The binder covers a largely nonpolar stretch of β-sheet on holo-[acyl-carrier-protein] synthase from Streptomyces avermitilis, together with an exposed strand edge and the end of a neighboring helix. It is an 85-residue minibinder that lays one strand along that edge and two helices across the sheet.

Target sequence: MSIIGVGIDVAEIDRFRASLERTPGLADRLFLERELLLPNGERRGIASLAARFAAKEAVAKALGAPGGLYWTDAEVWVEDSGRPRLRVTGTVAARAAELGVQSWHVSLSHDAGVASAVVVAEG

Starting binder: NTIEVEYEGKKYEAEPVESPFGNDDDKLPKSVKPKESENQPIPLEFAAGLLEVLIKHYKKKGTKKAKKRVKVLKKLKKEVEDMIN

In silico complex, binder last:
Amino acid sequence: MSIIGVGIDVAEIDRFRASLERTPGLADRLFLERELLLPNGERRGIASLAARFAAKEAVAKALGAPGGLYWTDAEVWVEDSGRPRLRVTGTVAARAAELGVQSWHVSLSHDAGVASAVVVAEG
Amino acid sequence: NTIEVEYEGKKYEAEPVESPFGNDDDKLPKSVKPKESENQPIPLEFAAGLLEVLIKHYKKKGTKKAKKRVKVLKKLKKEVEDMIN
């Protein structure tokens, strides 16, 4: 197995919050409804969403930053263990297949008003 | 234009990739592809090395904003290092 690409993104949480508040509908373009909610049905916190946004950016970067990707085609979900995982579909899956990607690693972090993610694409 | 990534004495070359979503305030690439060697697969250590390049850059800047970035990047590097073993 070899790494095909690595993407890293850093997002300022307050700036991300302001963008969502300023632009109605932006959250729906970035996230699936199930990504916007916690398992108990309450809304996911802004730091957690900023980290997921960073992960989606990192996915695009790991794939070489092609045009035409839909951000909802790169979903972050969480195993029962708490471990984050990626589910790729549509435009993202098509690009990943072109590059020979067979597996993904993702890590998310937030602290001190900053959210960050690293995504590794392996083939 | 390539950058050098090093981890535990092993060196890799990488090509920067521009962000599709936004403007990066710093000129360091936050997205790279490893330059593939004919004889060697590129291991997860490359990702840890790339994180170290970014950490060193922000430590050198030393601003309040940069220190915050170092904190989150160090957490990510630890997680990648745990994946290696």
């Amino acid at each position: 197995m070899s790494i095909i690409g690595v993407g890293i993104d850093v997002a300022e949480i307050d700036r991300f919050r302001a963008s969502l508040e300023r632009t109605p509908g932006l959250a729906d373009r970035l996230f699936l409804e199930r990504e916007l909610l916690l398992p108990n049905g309450e809304r996911r916190g802004i730091a957690s969403l900023a980290a997921r946004f960073a992960a989606k950016e990192a996915v695009a970067k790991a794939l070489g930053a092609p045009g035409g990707l839909y951000w909802t085609d790169a979903e972050v979900w969480v195993e029962d263990s708490g471990r984050p995982r990626l589910r790729v579909t549509g435009t993202v899956a098509a690009r990943a297949a072109e590059l020979g990607v067979q597996s993904w690693h993702v890590s998310l972090s937030h602290d001190a008003g900053v959210a960050s993610a690293v995504v590794v694409a392996e083939g | 234009n390539t950058i050098e990534v090093e981890y535990e004495g092993k060196k890799y070359e990488a090509e920067p990739v521009e962000s599709p979503f936004g403007n990066d305030d710093d000129k360091l690439p936050k997205s790279v592809k490893p330059k593939e060697s004919e004889n060697q697969p590129i291991p997860l250590e490359f990702a840890a090395g790339l994180l170290e390049v970014l950490i060193k850059h922000y430590k050198k800047k030393g601003t309040k904003k940069a220190k915050k970035r170092v904190k989150v990047l160090k957490k990510l590097k630890k997680e990648v290092e745990d994946m290696i073993n």

Every structure and every effect described here comes from computational prediction, and none has been measured. Each round mutates the best binder so far, called the parent, and is judged against it.

How does a variant with E18L, K30Y and K35R compare with the starting binder in predicted affinity? It far outperforms it and becomes the parent. All three sites lie in loops. Y30 keeps the backbone hydrogen bond to target I8 and adds packing against target K61, which binder S19 now also meets. Replacing a lysine near K61 with an aromatic ring may ease charge repulsion. Position 18 still only grazes target A65, and position 35 has no lasting contact, but the gain cannot be assigned to any one mutation.

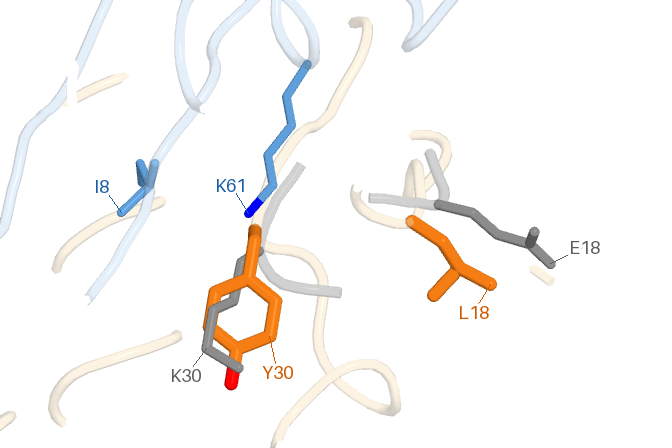
K30Y and E18L near target I8 and K61, with old side chains gray, new ones orange and target residues blue. Dashes in these pictures mark polar contacts in a single prediction; a bond that most other predictions lack is treated as absent in the text.

Does P34D compromise predicted binding? Yes, severely, and the parent stays. P34, in the binder's third strand, rests against target I3, whereas the aspartate variant cannot be placed reliably on the target. A carboxylate is probably a poor partner for that hydrocarbon side chain.

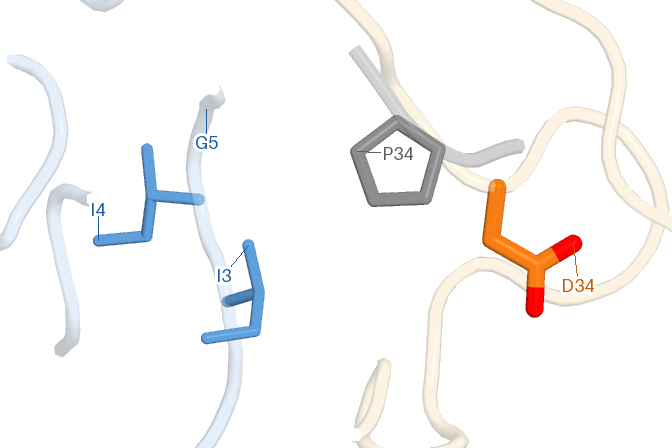
P34D beside target I3, I4 and G5.

After F21Y, S31Q and V72F, is the binder expected to attach better? No, it is expected to attach far less well, with no dependable binding geometry. In the parent, loop residue F21 meets target E57 and W71, strand residue S31 hydrogen-bonds to the backbone of target V6 and K61, and V72 in the second helix nestles among target H110, D111, V114 and S116. Every replacement is larger, so crowding is a plausible cause.

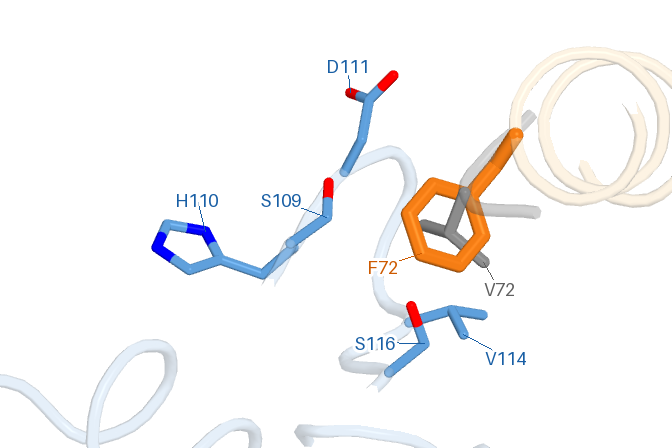
V72F among target S109, H110, D111, V114 and S116.

Do F46T and K75R reduce the binder's modelled hold on the target? Yes, greatly, and its placement becomes uncertain. F46 in the first helix covers target I3 and V6, while K75 in the second forms a salt bridge with target D111. Threonine offers much less nonpolar surface, and arginine keeps the charge but alters its shape. Either could contribute.

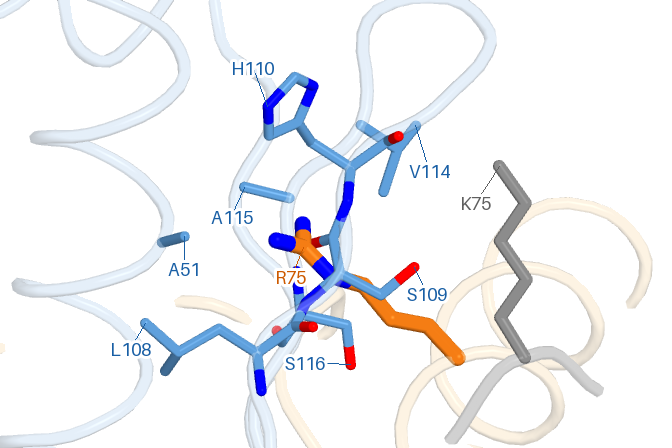
K75R, laid onto the parent's pose, with target A51, L108, S109, H110 and V114 to S116.

Is the binder improved by D24R and A47K? It appears not; predicted binding worsens sharply, and no convincing complex emerges. Loop residue D24 only brushes target R15 in the parent, while A47 in the first helix sits against target V6. Arginine could repel R15, and lysine would bring a long, charged side chain onto a nonpolar patch.

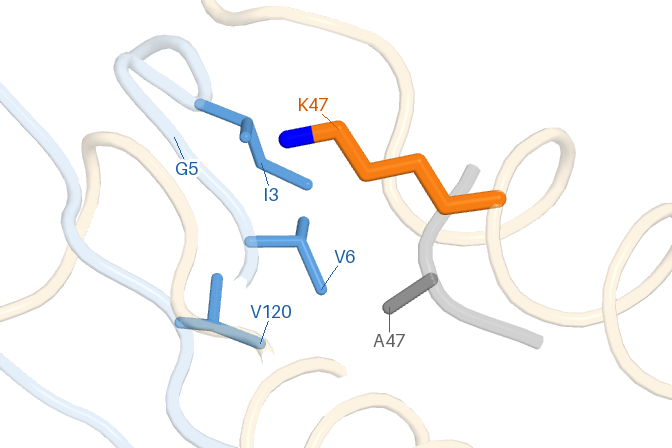
A47K, laid onto the parent's pose, with target I3, G5, V6 and V120.

How does the V17D, S19D and P20D variant compare in computed affinity? It falls far short of the parent and has no well-defined position on the target. The original loop residues lie against target G64, K61 and A65, respectively. Three carboxylates so close together may repel one another and be costly to withdraw from water, even with a target lysine nearby.

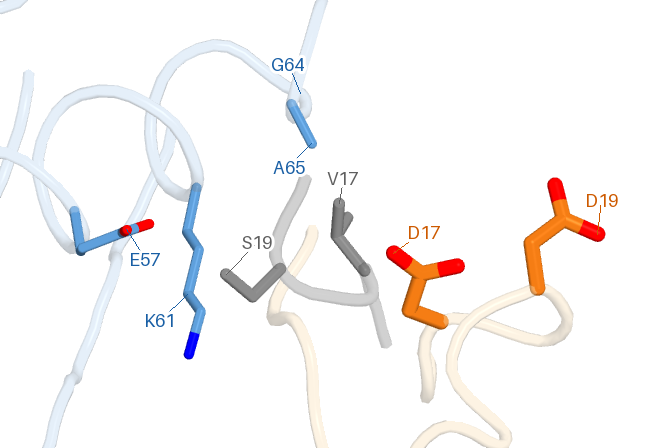
V17D and S19D near target E57, K61, G64 and A65.

Do L51M and K71E compromise binding? Yes, predicted binding is badly compromised, and the arrangement of the complex is unclear. In the parent, L51 in the first helix presses on target I8, and K71 in the second skims target D111 and A112. Flexible methionine may fit less snugly, and glutamate may be repelled by D111, but the two effects are not separated.

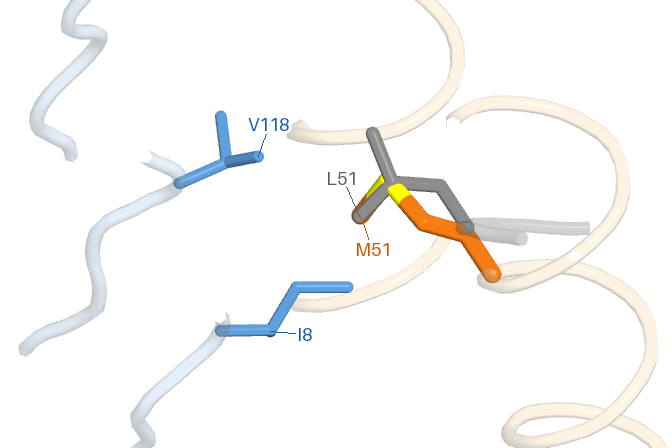
L51M beside target I8 and V118.

With F21Y, I42D and A47L, does the binder attach better than before? No, it is predicted to attach less well, and in a shifted position. Y21 loses the contacts with target E57 and W71. Loop residue 42 gives up its backbone hydrogen bonds to target S2 and I3, along with its packing on I3. L47 meets target V118 and V120 instead of V6. Binder P43 gains target I3, H105 and E122, while binder S19, L44 and K75 lose packing contacts. The bulkier leucine may help displace the helix.

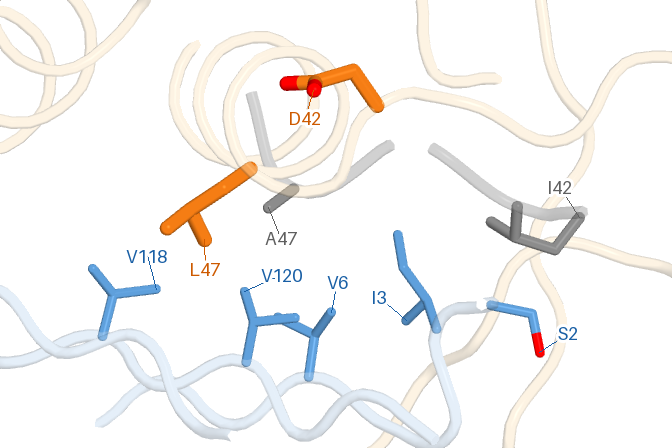
A47L and I42D with target S2, I3, V6, V118 and V120.

Does K33L loosen the binder's hold? Yes, the computed hold is reduced. Lysine and leucine both make only glancing contact with target I4 from this strand position, so the added hydrophobicity gains little. Meanwhile, binder Y30 loses its backbone hydrogen bond to target I8, which suggests that the strand pairing is disturbed.

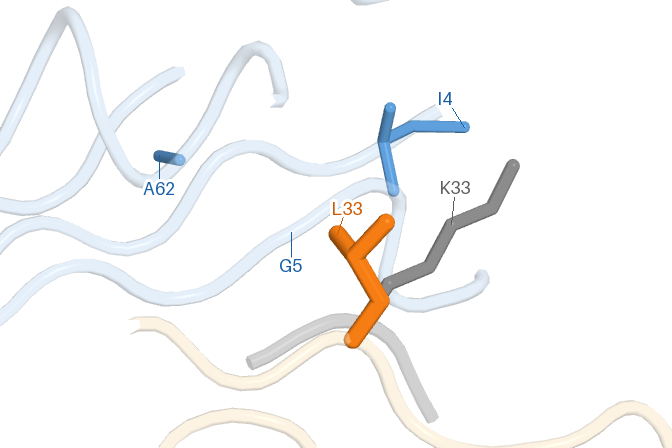
K33L near target I4, G5 and A62.

Is the binder improved by K75Y and E79L? It appears not; modelled binding is much worse, with no trustworthy placement. In the parent's second helix, K75 pairs with target D111 and E79 lies against target S107. The mutations remove the salt bridge and set more hydrophobic groups against a polar part of the sheet, which probably suits them poorly.

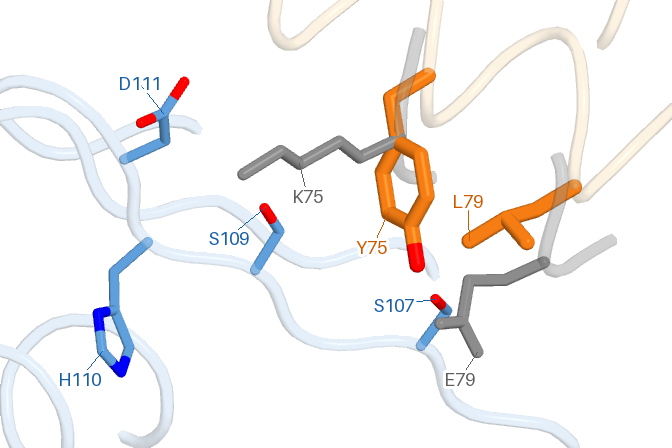
K75Y and E79L with target S107, S109, H110 and D111.

How does I42D alone compare with the parent in predicted affinity? It outperforms the parent and is carried forward. D42 hardly reaches target I3, and the backbone hydrogen bonds to target S2 and I3 disappear. Instead, binder Q40 meets target S2, and binder P43 settles on target I3 and E122, although binder S19, F21 and L44 each lose a contact. The new seating may outweigh these losses, though the contacts alone do not show why. The earlier setback with this mutation therefore seems to involve F21Y, A47L or the combination.

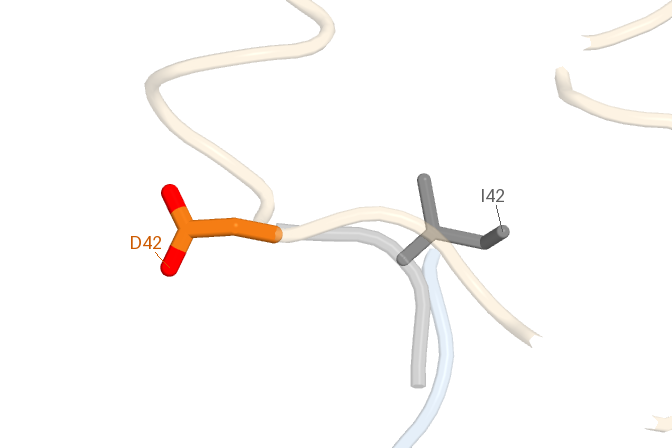
I42D, with the earlier binder laid onto the variant's pose and no target residue near enough to draw.

Do E8K and V53F compromise binding? They don't; they greatly strengthen predicted binding, and both join the parent. Neither loop position 8 nor position 53 in the first helix has a persistent target contact before or after, so the contacts do not explain the result. An effect on the binder's own fold or charge is possible.

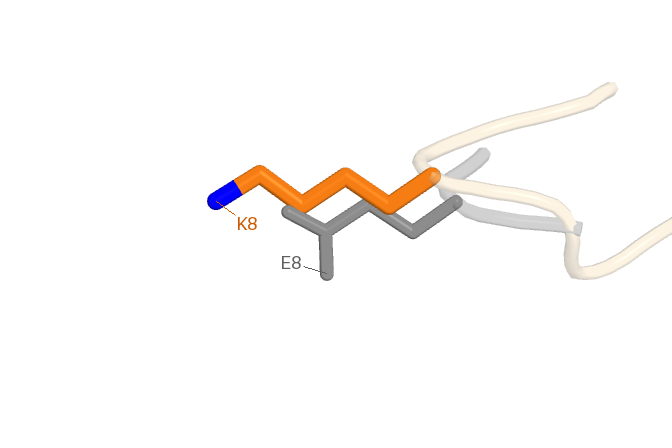
E8K, with no target residue near enough to draw.

After V17T, Y30L and K75P, does the binder attach better? No, its modelled attachment is far weaker. Loop residue 17 loses its faint contacts around target K61 and G64. L30 lies against target K61 but drops the packing and backbone hydrogen bond with target I8. In this parent, K75 rests on target S109 and hydrogen-bonds to the backbone of target H110, whereas proline merely grazes S109. Proline may also distort the second helix, consistent with binder K71 and V72 each losing a contact.

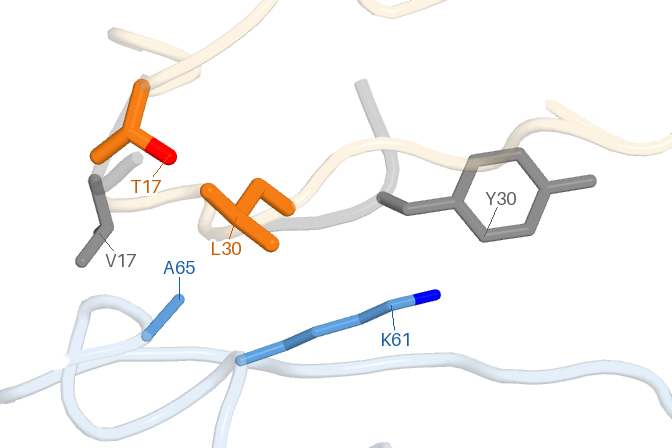
Y30L and V17T near target K61 and A65, with the parent laid onto the variant's pose.

Do V17D, K33Y and H57I reduce how well the binder holds on? Yes, the expected hold is reduced. D17 loses the valine's light contacts, Y33 remains at the fringe of target I3 and I4, and position 57 in the first helix has no stable contact either way. These small differences do not clearly account for the decline.

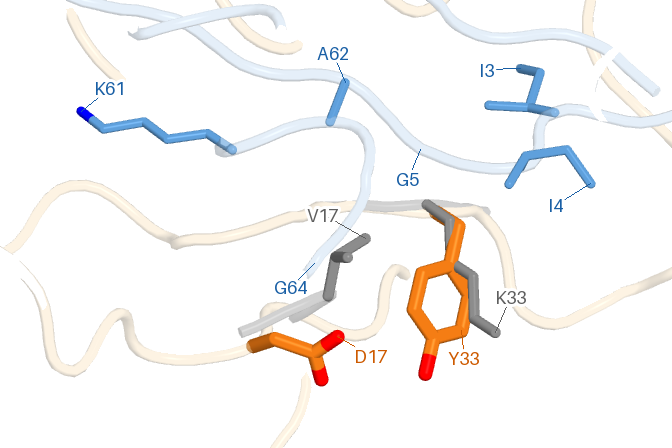
V17D and K33Y with target I3 to G5, K61, A62 and G64.

Is the binder improved by S31D, V32I and L50I? It appears not; predicted binding worsens. In the strand, D31 makes backbone hydrogen bonds with target V6 and K61, but its packing moves from target K61 to G64. I32 keeps the backbone bond to target V6, and I50 in the first helix still covers target V6 and I8. Binder L28 even gains contacts with target I8 to V10. The cost may lie in partly burying a charge or in side-chain shape, since added contacts need not mean a better fit.

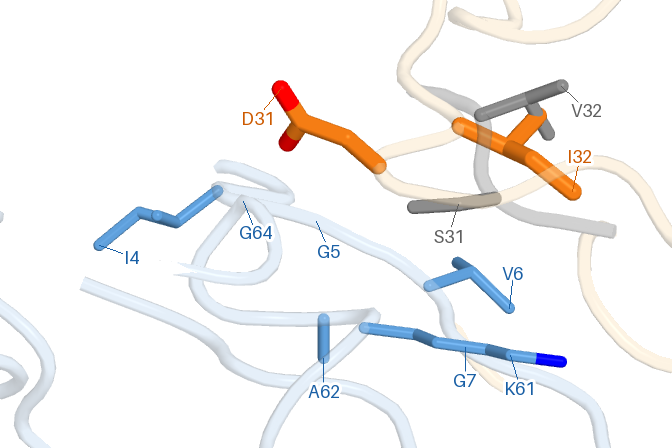
S31D and V32I with target I4 to G7, K61, A62 and G64.

How does the L18P and P34I variant compare in modelled affinity? It falls far short of the parent. L18 now rests against target G64, and proline loses that contact, although binder P20 and F21 pick up target A65 and E57. I34 still meets target I3. Adding one proline and removing another may reshape both loop and strand, even with the nonpolar contact preserved.

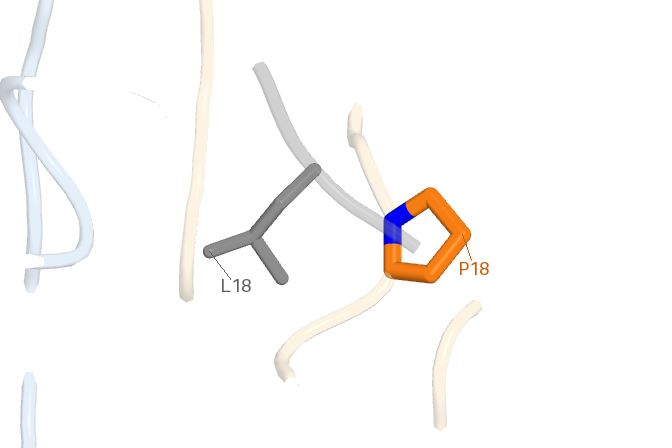
L18P, with the parent laid onto the variant's pose and no target residue near enough to draw.

Do K33Y, N39E and P43S compromise binding? Yes, computed binding suffers heavily, and the parent is kept. Strand position 33 remains marginal, and loop position 39 has no lasting contact in either form. P43, at the start of the first helix, lies against target I3, H105 and E122. Serine keeps I3 and E122 and adds a hydrogen bond to E122, but loses H105. That bond may be poor compensation for proline's packing and rigidity, though the other mutations could share the blame.

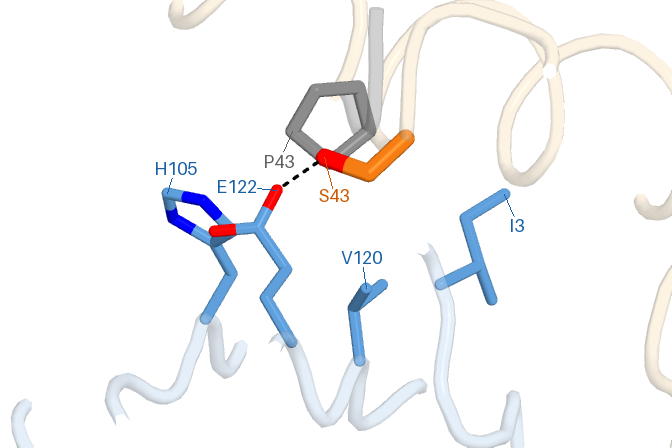
P43S with target I3, H105, V120 and E122.

The best design overall carries E8K, E18L, K30Y, K35R, I42D and V53F. It is predicted to bind far better than the starting binder, and its interface is modelled with confidence.

Final binder: NTIEVEYKGKKYEAEPVLSPFGNDDDKLPYSVKPRESENQPDPLEFAAGLLEFLIKHYKKKGTKKAKKRVKVLKKLKKEVEDMIN

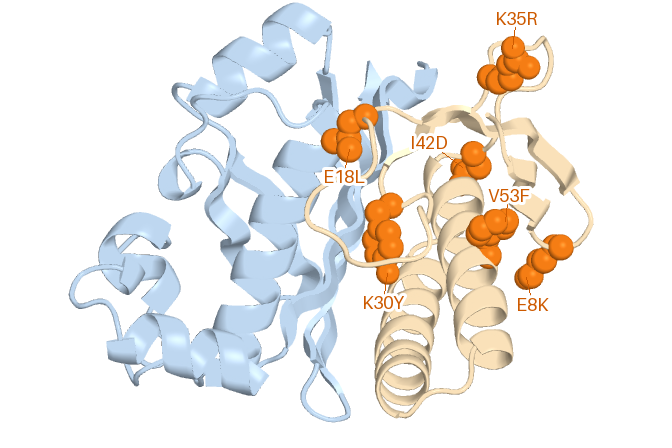
The final complex, with the target pale blue, the binder pale orange and side chains that differ from the start as orange spheres.

The predictions favor a binder that pairs with the target's strand edge and covers the adjoining sheet with closely fitting nonpolar groups. Binder Y30 and V32 supply backbone hydrogen bonds to target I8 and V6, small polar S31 engages target K61, and L18 rests on target G64. Prolines at binder positions 34 and 43 meet target I3, while binder F46, L50, L51 and L54 cover the ridge of target I3, V6 and I8. On the second helix, compact V72 and aliphatic L76 span the target's strands between S107 and V118, with lysine favored at binder position 75 beside the polar rim. Away from the main contacts, the predictions also favor aspartate at binder position 42 and the pair K8 and F53.

The predictions discourage new charges at the binder's nonpolar contacts, such as 34 and 47, an acidic cluster in loop 17 to 20, extra bulk at 31, 47 or 72, and hydrophobic replacements for K33. They also discourage removing the interface prolines or adding proline at 18 or 75. Of these cautions, only those against P34D and K33L rest on single mutations; the others are inferred from combinations.